A tryptophan sits in the middle of a strand on this target, a heavy-metal-associated domain-containing protein from Mucilaginibacter, and the binder, a nanobody, lies along that strand. All structures and outcomes here come from a prediction model rather than measurement, so real binding may differ.

Target: MAASKTILFKTSMKCAGCVASVTPGLDALKEVRSWKADVSGAEKTLTVDAEETAIPIVVAVLEKVGFKAERIS

Starting nanobody: EVQLAESGGGLVEPGGSLRLSCAASGRTSSIDDMGWGRQAPGKQRELVATIDRDGEGYYVDSVKGRFTISRDNAKNTVYLQMNSLKPEDTAVYYCNALSILSPGIYSHSWGQGTQVTVSS

Backbone model:
Amino acid sequence: MAASKTILFKTSMKCAGCVASVTPGLDALKEVRSWKADVSGAEKTLTVDAEETAIPIVVAVLEKVGFKAERIS
Amino acid sequence: EVQLAESGGGLVEPGGSLRLSCAASGRTSSIDDMGWGRQAPGKQRELVATIDRDGEGYYVDSVKGRFTISRDNAKNTVYLQMNSLKPEDTAVYYCNALSILSPGIYSHSWGQGTQVTVSS
């Protein structure tokens, strides 16, 4: 299935600088149609609209720069 | 949410020109930067050009002097004028928008892409 799906991750990103560090890796993935990072609250989340095949790649992008990502949806 | 619709792609000979357009709709008041990326076969998507709210454009070295990005904030539309096109410019070109929804909440959206083919 090539259609994109909305996936929610709990992450260890803390601030705007953390979001900036993952931005190049996320934006390189054509399978990701959009993403939203919310580091404003206690729970740090990344919401991704992407093909299902991108899920492990998104996790790897965050891990490469030192952040955890756990799918919760 | 922001939806992006690209147009203007096509087939052109080396040395030719194309003008891409991308219209944003939805939550457009939160858009800060707009821009273009491209993905050639077998490669990752790469940045081409971005433009901020003030109209300041930024370009990767491979397109400097040949491509011009511009923006019509009233229409929420970004344009890419591509001159002196080369076969290595062949790619799917994607529009993007960076939105800052509130402090600490950031979003990037990408369009579906428009094909540009430069071939003799």

Numbering runs sequentially along each chain, not by an antibody scheme. The nanobody's third hypervariable loop, CDR3, pairs backbone to backbone with the target around Trp35, while its framework meets target residues 27 to 33. Every round mutates CDR3 of the incumbent, the best design so far, and is judged against it.

## Round 1: position 106

Problem: Tyr106 rests against the target's Ala16 and Val19, and its backbone hydrogen-bonds to Ala37. What follows from mutating tyrosine 106 to valine?

Solution: Predicted binding is improved, and this becomes the incumbent. Valine keeps the backbone bond but loses both packing contacts. The contacts don't explain the gain, though this nonpolar patch may disfavor tyrosine's hydroxyl.

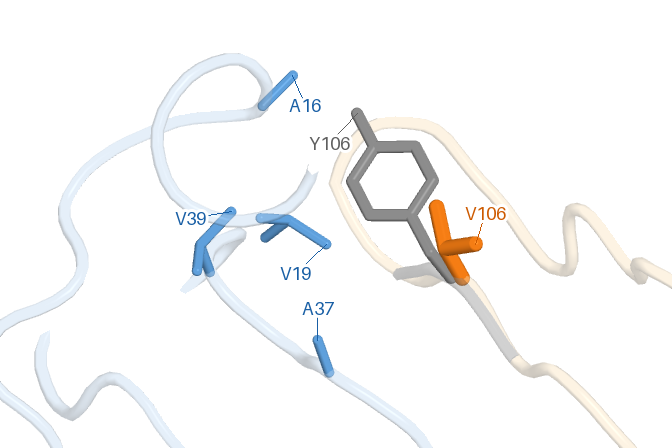
Tyrosine 106 to valine near target Ala16, Val19 and Ala37, with the old side chain gray, the new orange and target residues blue. Here and below, any dashes link polar atoms that lie close in one sampled model; some don't hold up in repeat predictions, and the text doesn't count them.

## Round 2: position 107

Problem: Ser107 hydrogen-bonds to the backbone of target Trp35 and leans on Lys36. How does serine 107 to glycine fare?

Solution: It ranks lower, so serine stays. Glycine only grazes those residues, and the lost contacts or a more flexible backbone may be responsible.

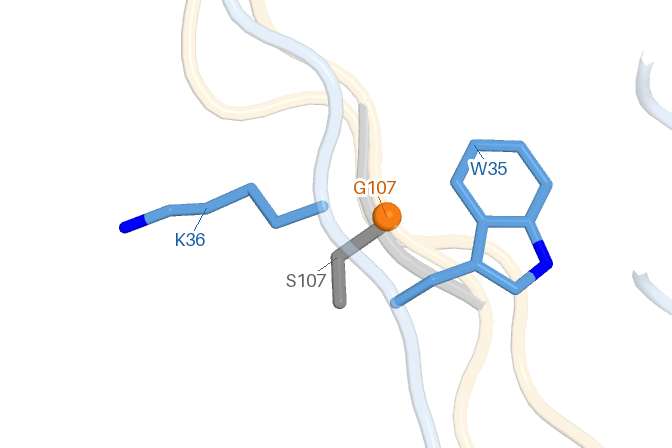
Serine 107 to glycine, with target Trp35 and Lys36.

## Round 3: position 107

Problem: From the same contacts with target Trp35 and Lys36, what does serine 107 to tyrosine do?

Solution: It underperforms in silico and is dropped. The ring lies against target Ser34, Trp35 and Lys36, but in this design that packing apparently cannot replace serine's hydrogen bond.

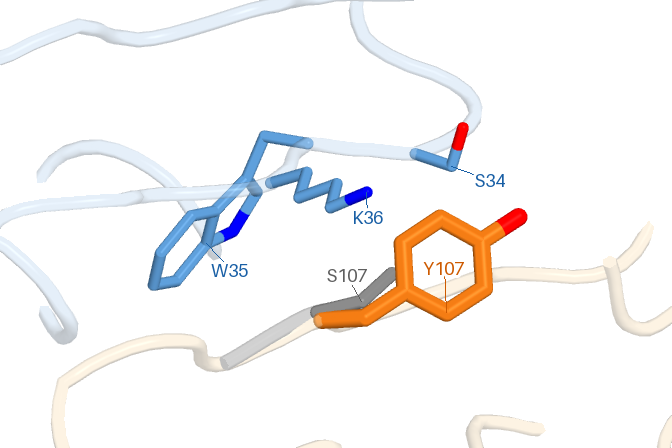
Serine 107 to tyrosine, with target Ser34, Trp35 and Lys36.

## Round 4: positions 107 and 108

Problem: Beside Ser107, His108 hydrogen-bonds to target Asp27 and the Trp35 backbone, packing against both residues. What if serine 107 to tyrosine is paired with histidine 108 to lysine?

Solution: The pair comes out far ahead in the prediction, and both mutations are carried forward. Lys108 forms a salt bridge with target Asp27 and retains the Trp35 contacts, while Tyr107 packs as in round 3. Elsewhere, binder Arg45 gains contact with target Lys30 and binder Val106 with target Val19, while binder Trp110 loses its hydrogen bond to Asp27.

Because tyrosine alone ranked lower, lysine probably drives the gain. Its positive charge complements aspartate, whereas histidine is mostly neutral at physiological pH.

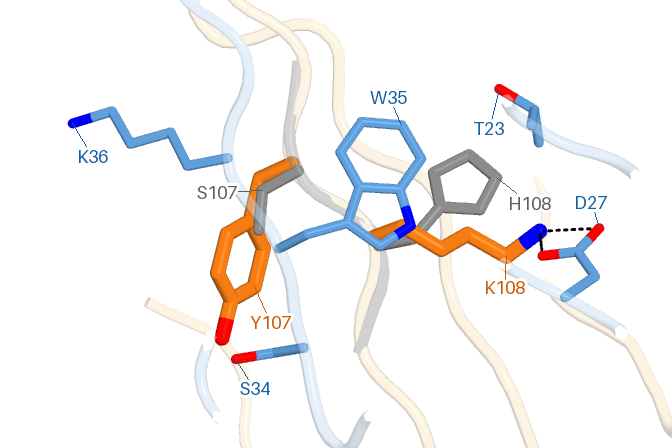
Serine 107 to tyrosine and histidine 108 to lysine, with target Asp27, Ser34, Trp35 and Lys36.

## Round 5: position 107

Problem: Tyr107 covers target Ser34, Trp35 and Lys36. Does tyrosine 107 to histidine make a difference?

Solution: Predicted binding is essentially unchanged, and tyrosine remains. Histidine packs only against Lys36, suggesting that the broader coverage contributes little.

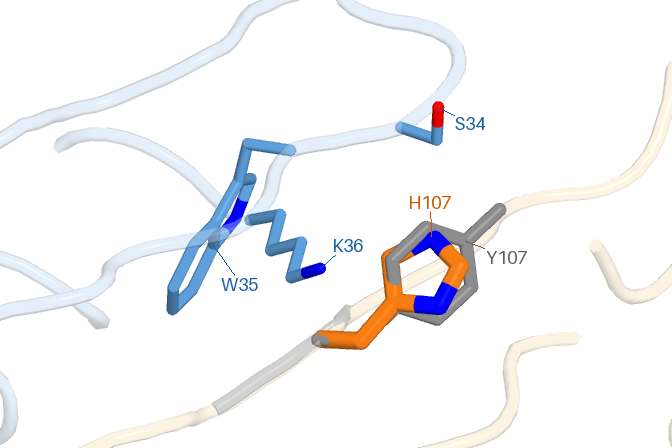
Tyrosine 107 to histidine, with target Ser34, Trp35 and Lys36.

## Round 6: position 106

Problem: Val106 now touches target Val19 and Trp35 and keeps its backbone bond to Ala37. What comes of valine 106 to phenylalanine?

Solution: The mutant is a better predicted binder and takes over as incumbent. Its ring meets target Ala16 and Val19, with the backbone bond intact. It plausibly fills the nonpolar patch as tyrosine did, without a hydroxyl to accommodate.

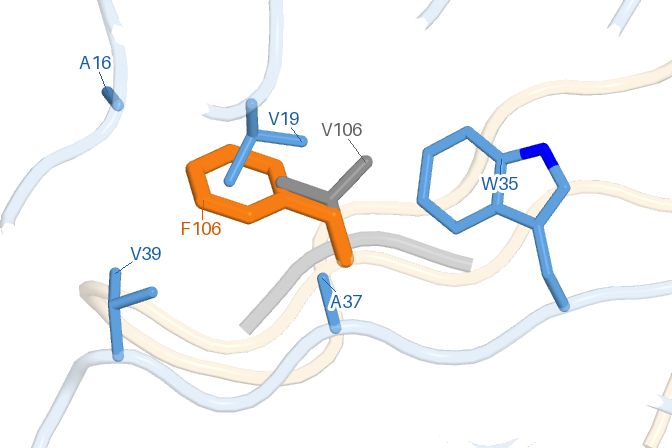
Valine 106 to phenylalanine, with target Ala16, Val19, Trp35 and Ala37.

## Round 7: position 105

Problem: Ile105 lies across target Lys36 and Asp38. How does isoleucine 105 to histidine compare?

Solution: Predicted binding is reduced, so isoleucine stays. Histidine touches the same residues, leaving the cause unclear. Isoleucine's branched, nonpolar side chain may better suit the extended backbone and the hydrocarbon stretch of Lys36.

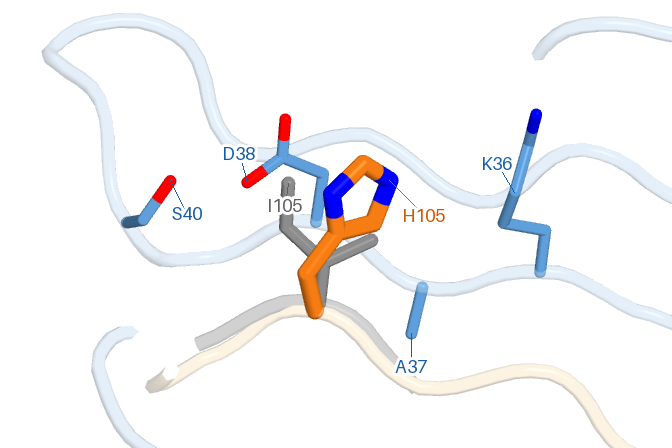
Isoleucine 105 to histidine, with target Lys36 and Asp38.

## Round 8: position 108

Problem: Lys108 makes the salt bridge to target Asp27, along with packing and a backbone bond to Trp35. What happens with lysine 108 to glutamine?

Solution: It ranks far lower and is discarded. Glutamine keeps the Trp35 contacts and hydrogen-bonds to Asp27, as binder Trp110 now does again. Neutral hydrogen bonds seem a poor substitute for the charge pair.

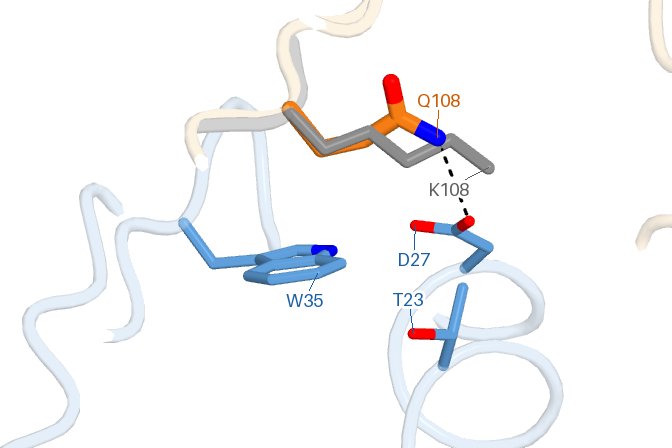
Lysine 108 to glutamine, with target Thr23, Asp27 and Trp35.

## Round 9: position 104

Problem: Gly104 makes a backbone hydrogen bond to target Val39. What is the effect of glycine 104 to phenylalanine?

Solution: The two rank about level, and glycine is retained. The bond survives, the ring settles against target Val39 and Ser40, and binder Ile105 also reaches Ser40. Extra packing here appears to bring no net benefit.

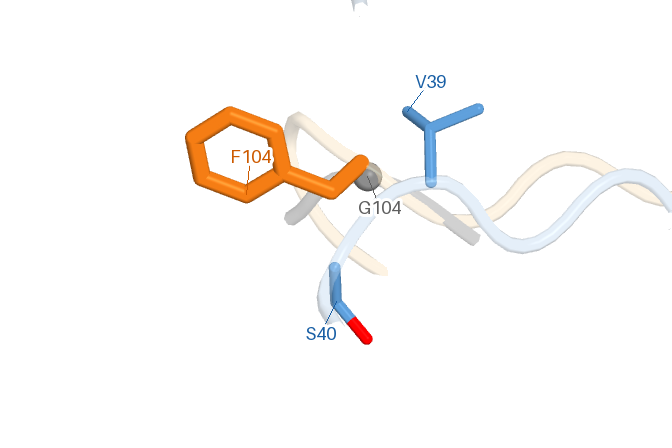
Glycine 104 to phenylalanine, with target Val39 and Ser40.

## Round 10: position 109

Problem: Ser109 only brushes target Arg33 and Ser34. Where does serine 109 to tyrosine rank?

Solution: It comes out behind in the prediction and is not kept. The new ring contacts target Ser34, while binder Tyr107 leaves Ser34 and hydrogen-bonds to target Lys36. Binder Ile105 loses its packing against Lys36, so the added bulk may be unsettling nearby side chains.

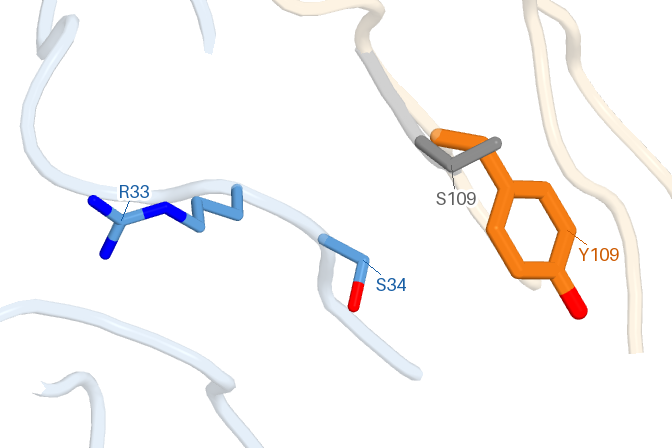
Serine 109 to tyrosine, with target Arg33 and Ser34.

## Round 11: position 107

Problem: In the incumbent, Tyr107 rests on target Ser34 and Lys36. What about tyrosine 107 to leucine?

Solution: Predicted binding holds about steady, and the incumbent stands. Leucine hardly reaches target Trp35 and Lys36, which suggests that the ring is dispensable.

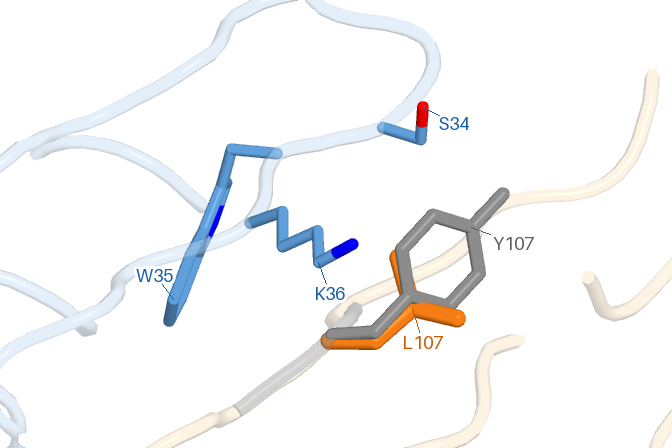
Tyrosine 107 to leucine, with target Ser34, Trp35 and Lys36.

## Round 12: position 103

Problem: Pro103 makes glancing contact with target Ser40. Does proline 103 to valine shift the ranking?

Solution: The ranking is much the same, so proline stays. Valine is equally peripheral, probably too distant to matter.

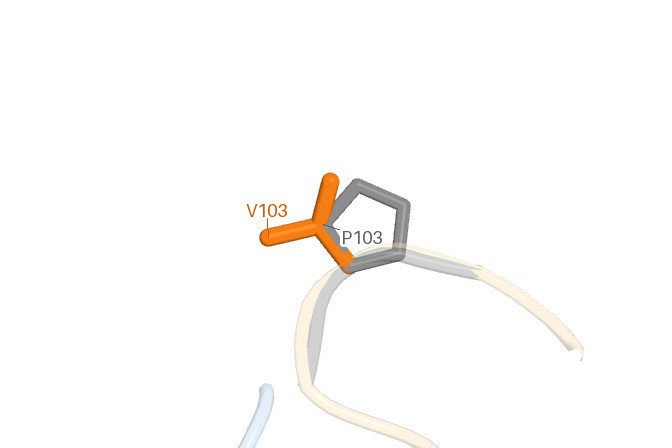
Proline 103 to valine, with no target residue close enough to draw.

## Round 13: position 106

Problem: Phe106 sits against target Ala16 and Val19 and shares a backbone bond with Ala37. How does phenylalanine 106 to leucine do?

Solution: It performs about equally in silico, and phenylalanine remains. Leucine keeps only the backbone bond. Close packing therefore cannot fully explain this position, and a sizeable, wholly nonpolar side chain may be enough.

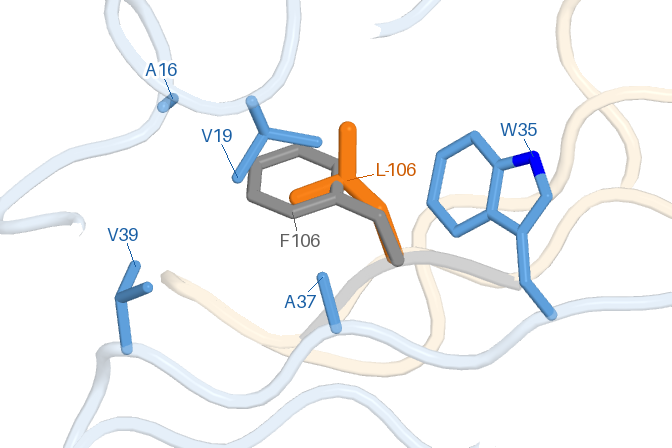
Phenylalanine 106 to leucine, with target Ala16, Val19 and Ala37.

## Round 14: position 107

Problem: Tyr107 still contacts target Ser34 and Lys36. What results from tyrosine 107 to asparagine?

Solution: Predicted binding is about the same, and tyrosine stays. Asparagine trades the packing for a hydrogen bond to the backbone of target Trp35, like the original serine's. With Lys108 present, this position appears tolerant.

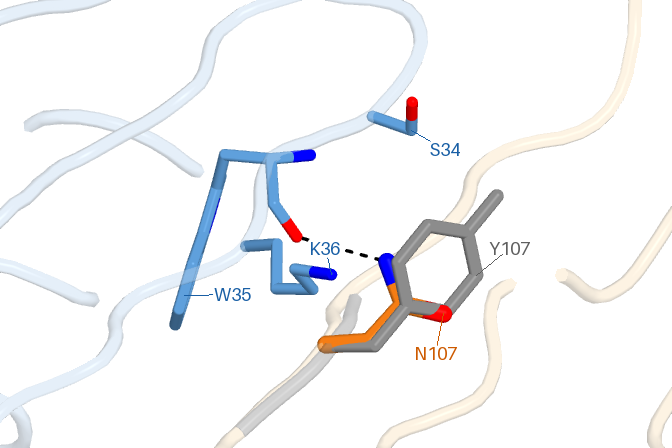
Tyrosine 107 to asparagine, with target Ser34, Trp35 and Lys36.

## Round 15: positions 104 and 107

Problem: Gly104 bonds to the backbone of target Val39, and Tyr107 touches Ser34 and Lys36. How do glycine 104 to isoleucine and tyrosine 107 to glutamate fare together?

Solution: The double mutant is a poorer predicted binder and is set aside. Ile104 keeps the bond and adds packing against target Val39 and Ser40. Glu107 touches target Lys36 without a salt bridge, while binder Ile105 loses contact with that lysine. That loss may matter, but neither mutation can be singled out.

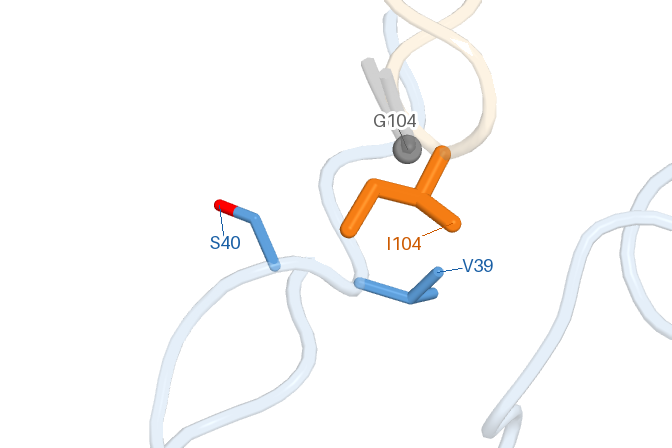
Glycine 104 to isoleucine, with target Val39 and Ser40.

## Round 16: position 109

Problem: Ser109 skims target Arg33 and Ser34. What does serine 109 to threonine change?

Solution: The prediction shows no clear difference, so serine is kept. Threonine makes the same faint contacts and is presumably small enough to leave its neighbors undisturbed.

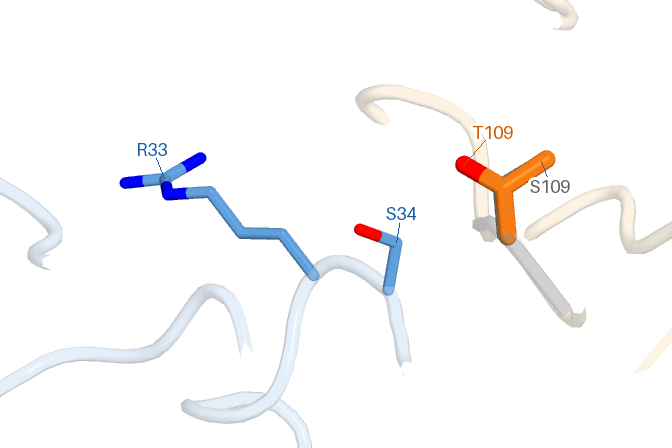
Serine 109 to threonine, with target Arg33 and Ser34.

## Round 17: position 108

Problem: Lys108 engages target Asp27 and Trp35. What follows from lysine 108 to valine?

Solution: Predicted binding is greatly reduced, and lysine stays. The model cannot place this binder with confidence, so no contacts can be read. A likely reason is that valine offers aspartate neither a charge nor a side-chain hydrogen bond.

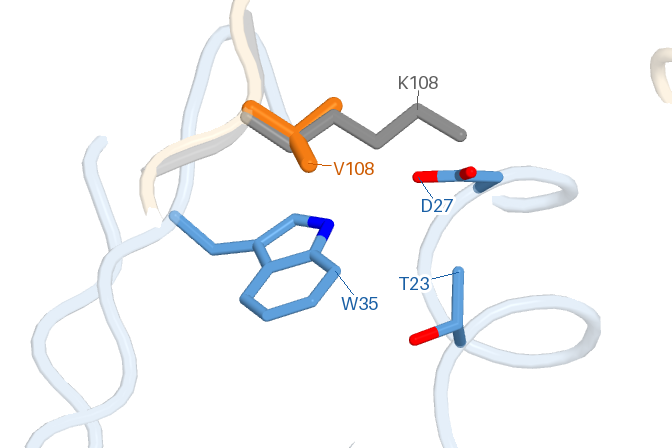
Lysine 108 to valine, with target Thr23, Asp27 and Trp35.

## Round 18: position 108

Problem: Starting again from those contacts with target Asp27 and Trp35, how does lysine 108 to serine compare?

Solution: It falls far behind in the prediction and is dropped. Serine preserves the Trp35 contacts, and both it and binder Trp110 hydrogen-bond to Asp27, while binder Arg45 loses contact with target Lys30. As with glutamine, the missing charge is the probable cause.

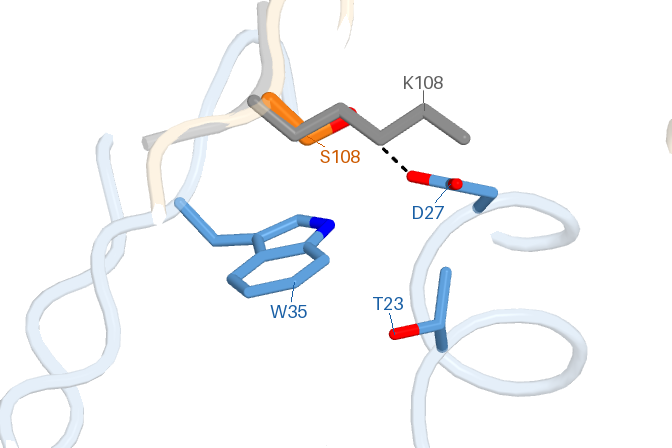
Lysine 108 to serine, with target Thr23, Asp27 and Trp35.

## Round 19: positions 104 and 105

Problem: Gly104 pairs with the backbone of target Val39, and Ile105 spans Lys36 and Asp38. What comes of glycine 104 to alanine with isoleucine 105 to asparagine?

Solution: The combination underperforms in silico, leaving the incumbent in place. Ala104 keeps the bond and touches target Val39 and Ser40. Asn105 hydrogen-bonds to target Asp38 but gives up Lys36. Losing isoleucine may be costly, as in round 7, though neither mutation is tested alone.

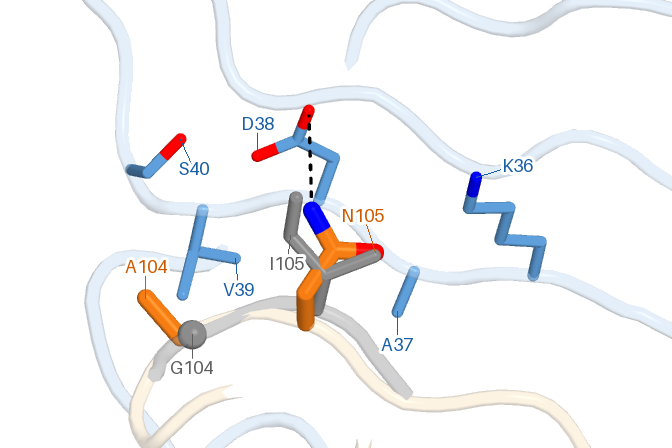
Glycine 104 to alanine and isoleucine 105 to asparagine, with target Lys36, Asp38, Val39 and Ser40.

## What the target wants

The best design is the round 6 incumbent, carrying tyrosine 106 to phenylalanine, serine 107 to tyrosine and histidine 108 to lysine. It ranks far higher than the start, with a confidently predicted interface.

Final nanobody: EVQLAESGGGLVEPGGSLRLSCAASGRTSSIDDMGWGRQAPGKQRELVATIDRDGEGYYVDSVKGRFTISRDNAKNTVYLQMNSLKPEDTAVYYCNALSILSPGIFYKSWGQGTQVTVSS

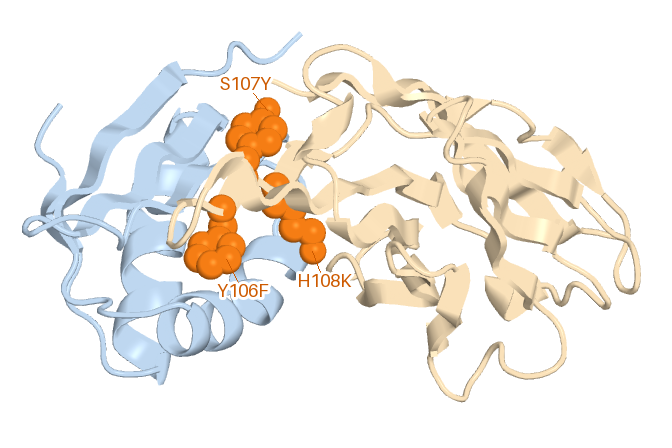
The final complex, with the target pale blue, the binder pale orange and the side chains that differ from the start as orange spheres.

Above all, the predictions favor lysine at binder position 108, offering a positive charge to target Asp27. At 106 they favor phenylalanine or leucine near target Ala16 and Val19, and at 105, isoleucine across target Lys36 and Asp38.

These side chains sit on a ladder of backbone hydrogen bonds, joining binder positions 104, 106, 108 and 110 to target Val39, Ala37, Trp35 and Arg33 respectively. Framework residues Gln39, Gln44, Arg45 and Leu47, never mutated here, complete the interface against target residues 27 to 30.

With Lys108 in place, binder position 107 accepts several uncharged side chains, while 103 tolerates valine and 104 phenylalanine without predicted gain. The predictions argue against polar replacements at 105, a large ring at 109 and, most strongly, an uncharged residue at 108.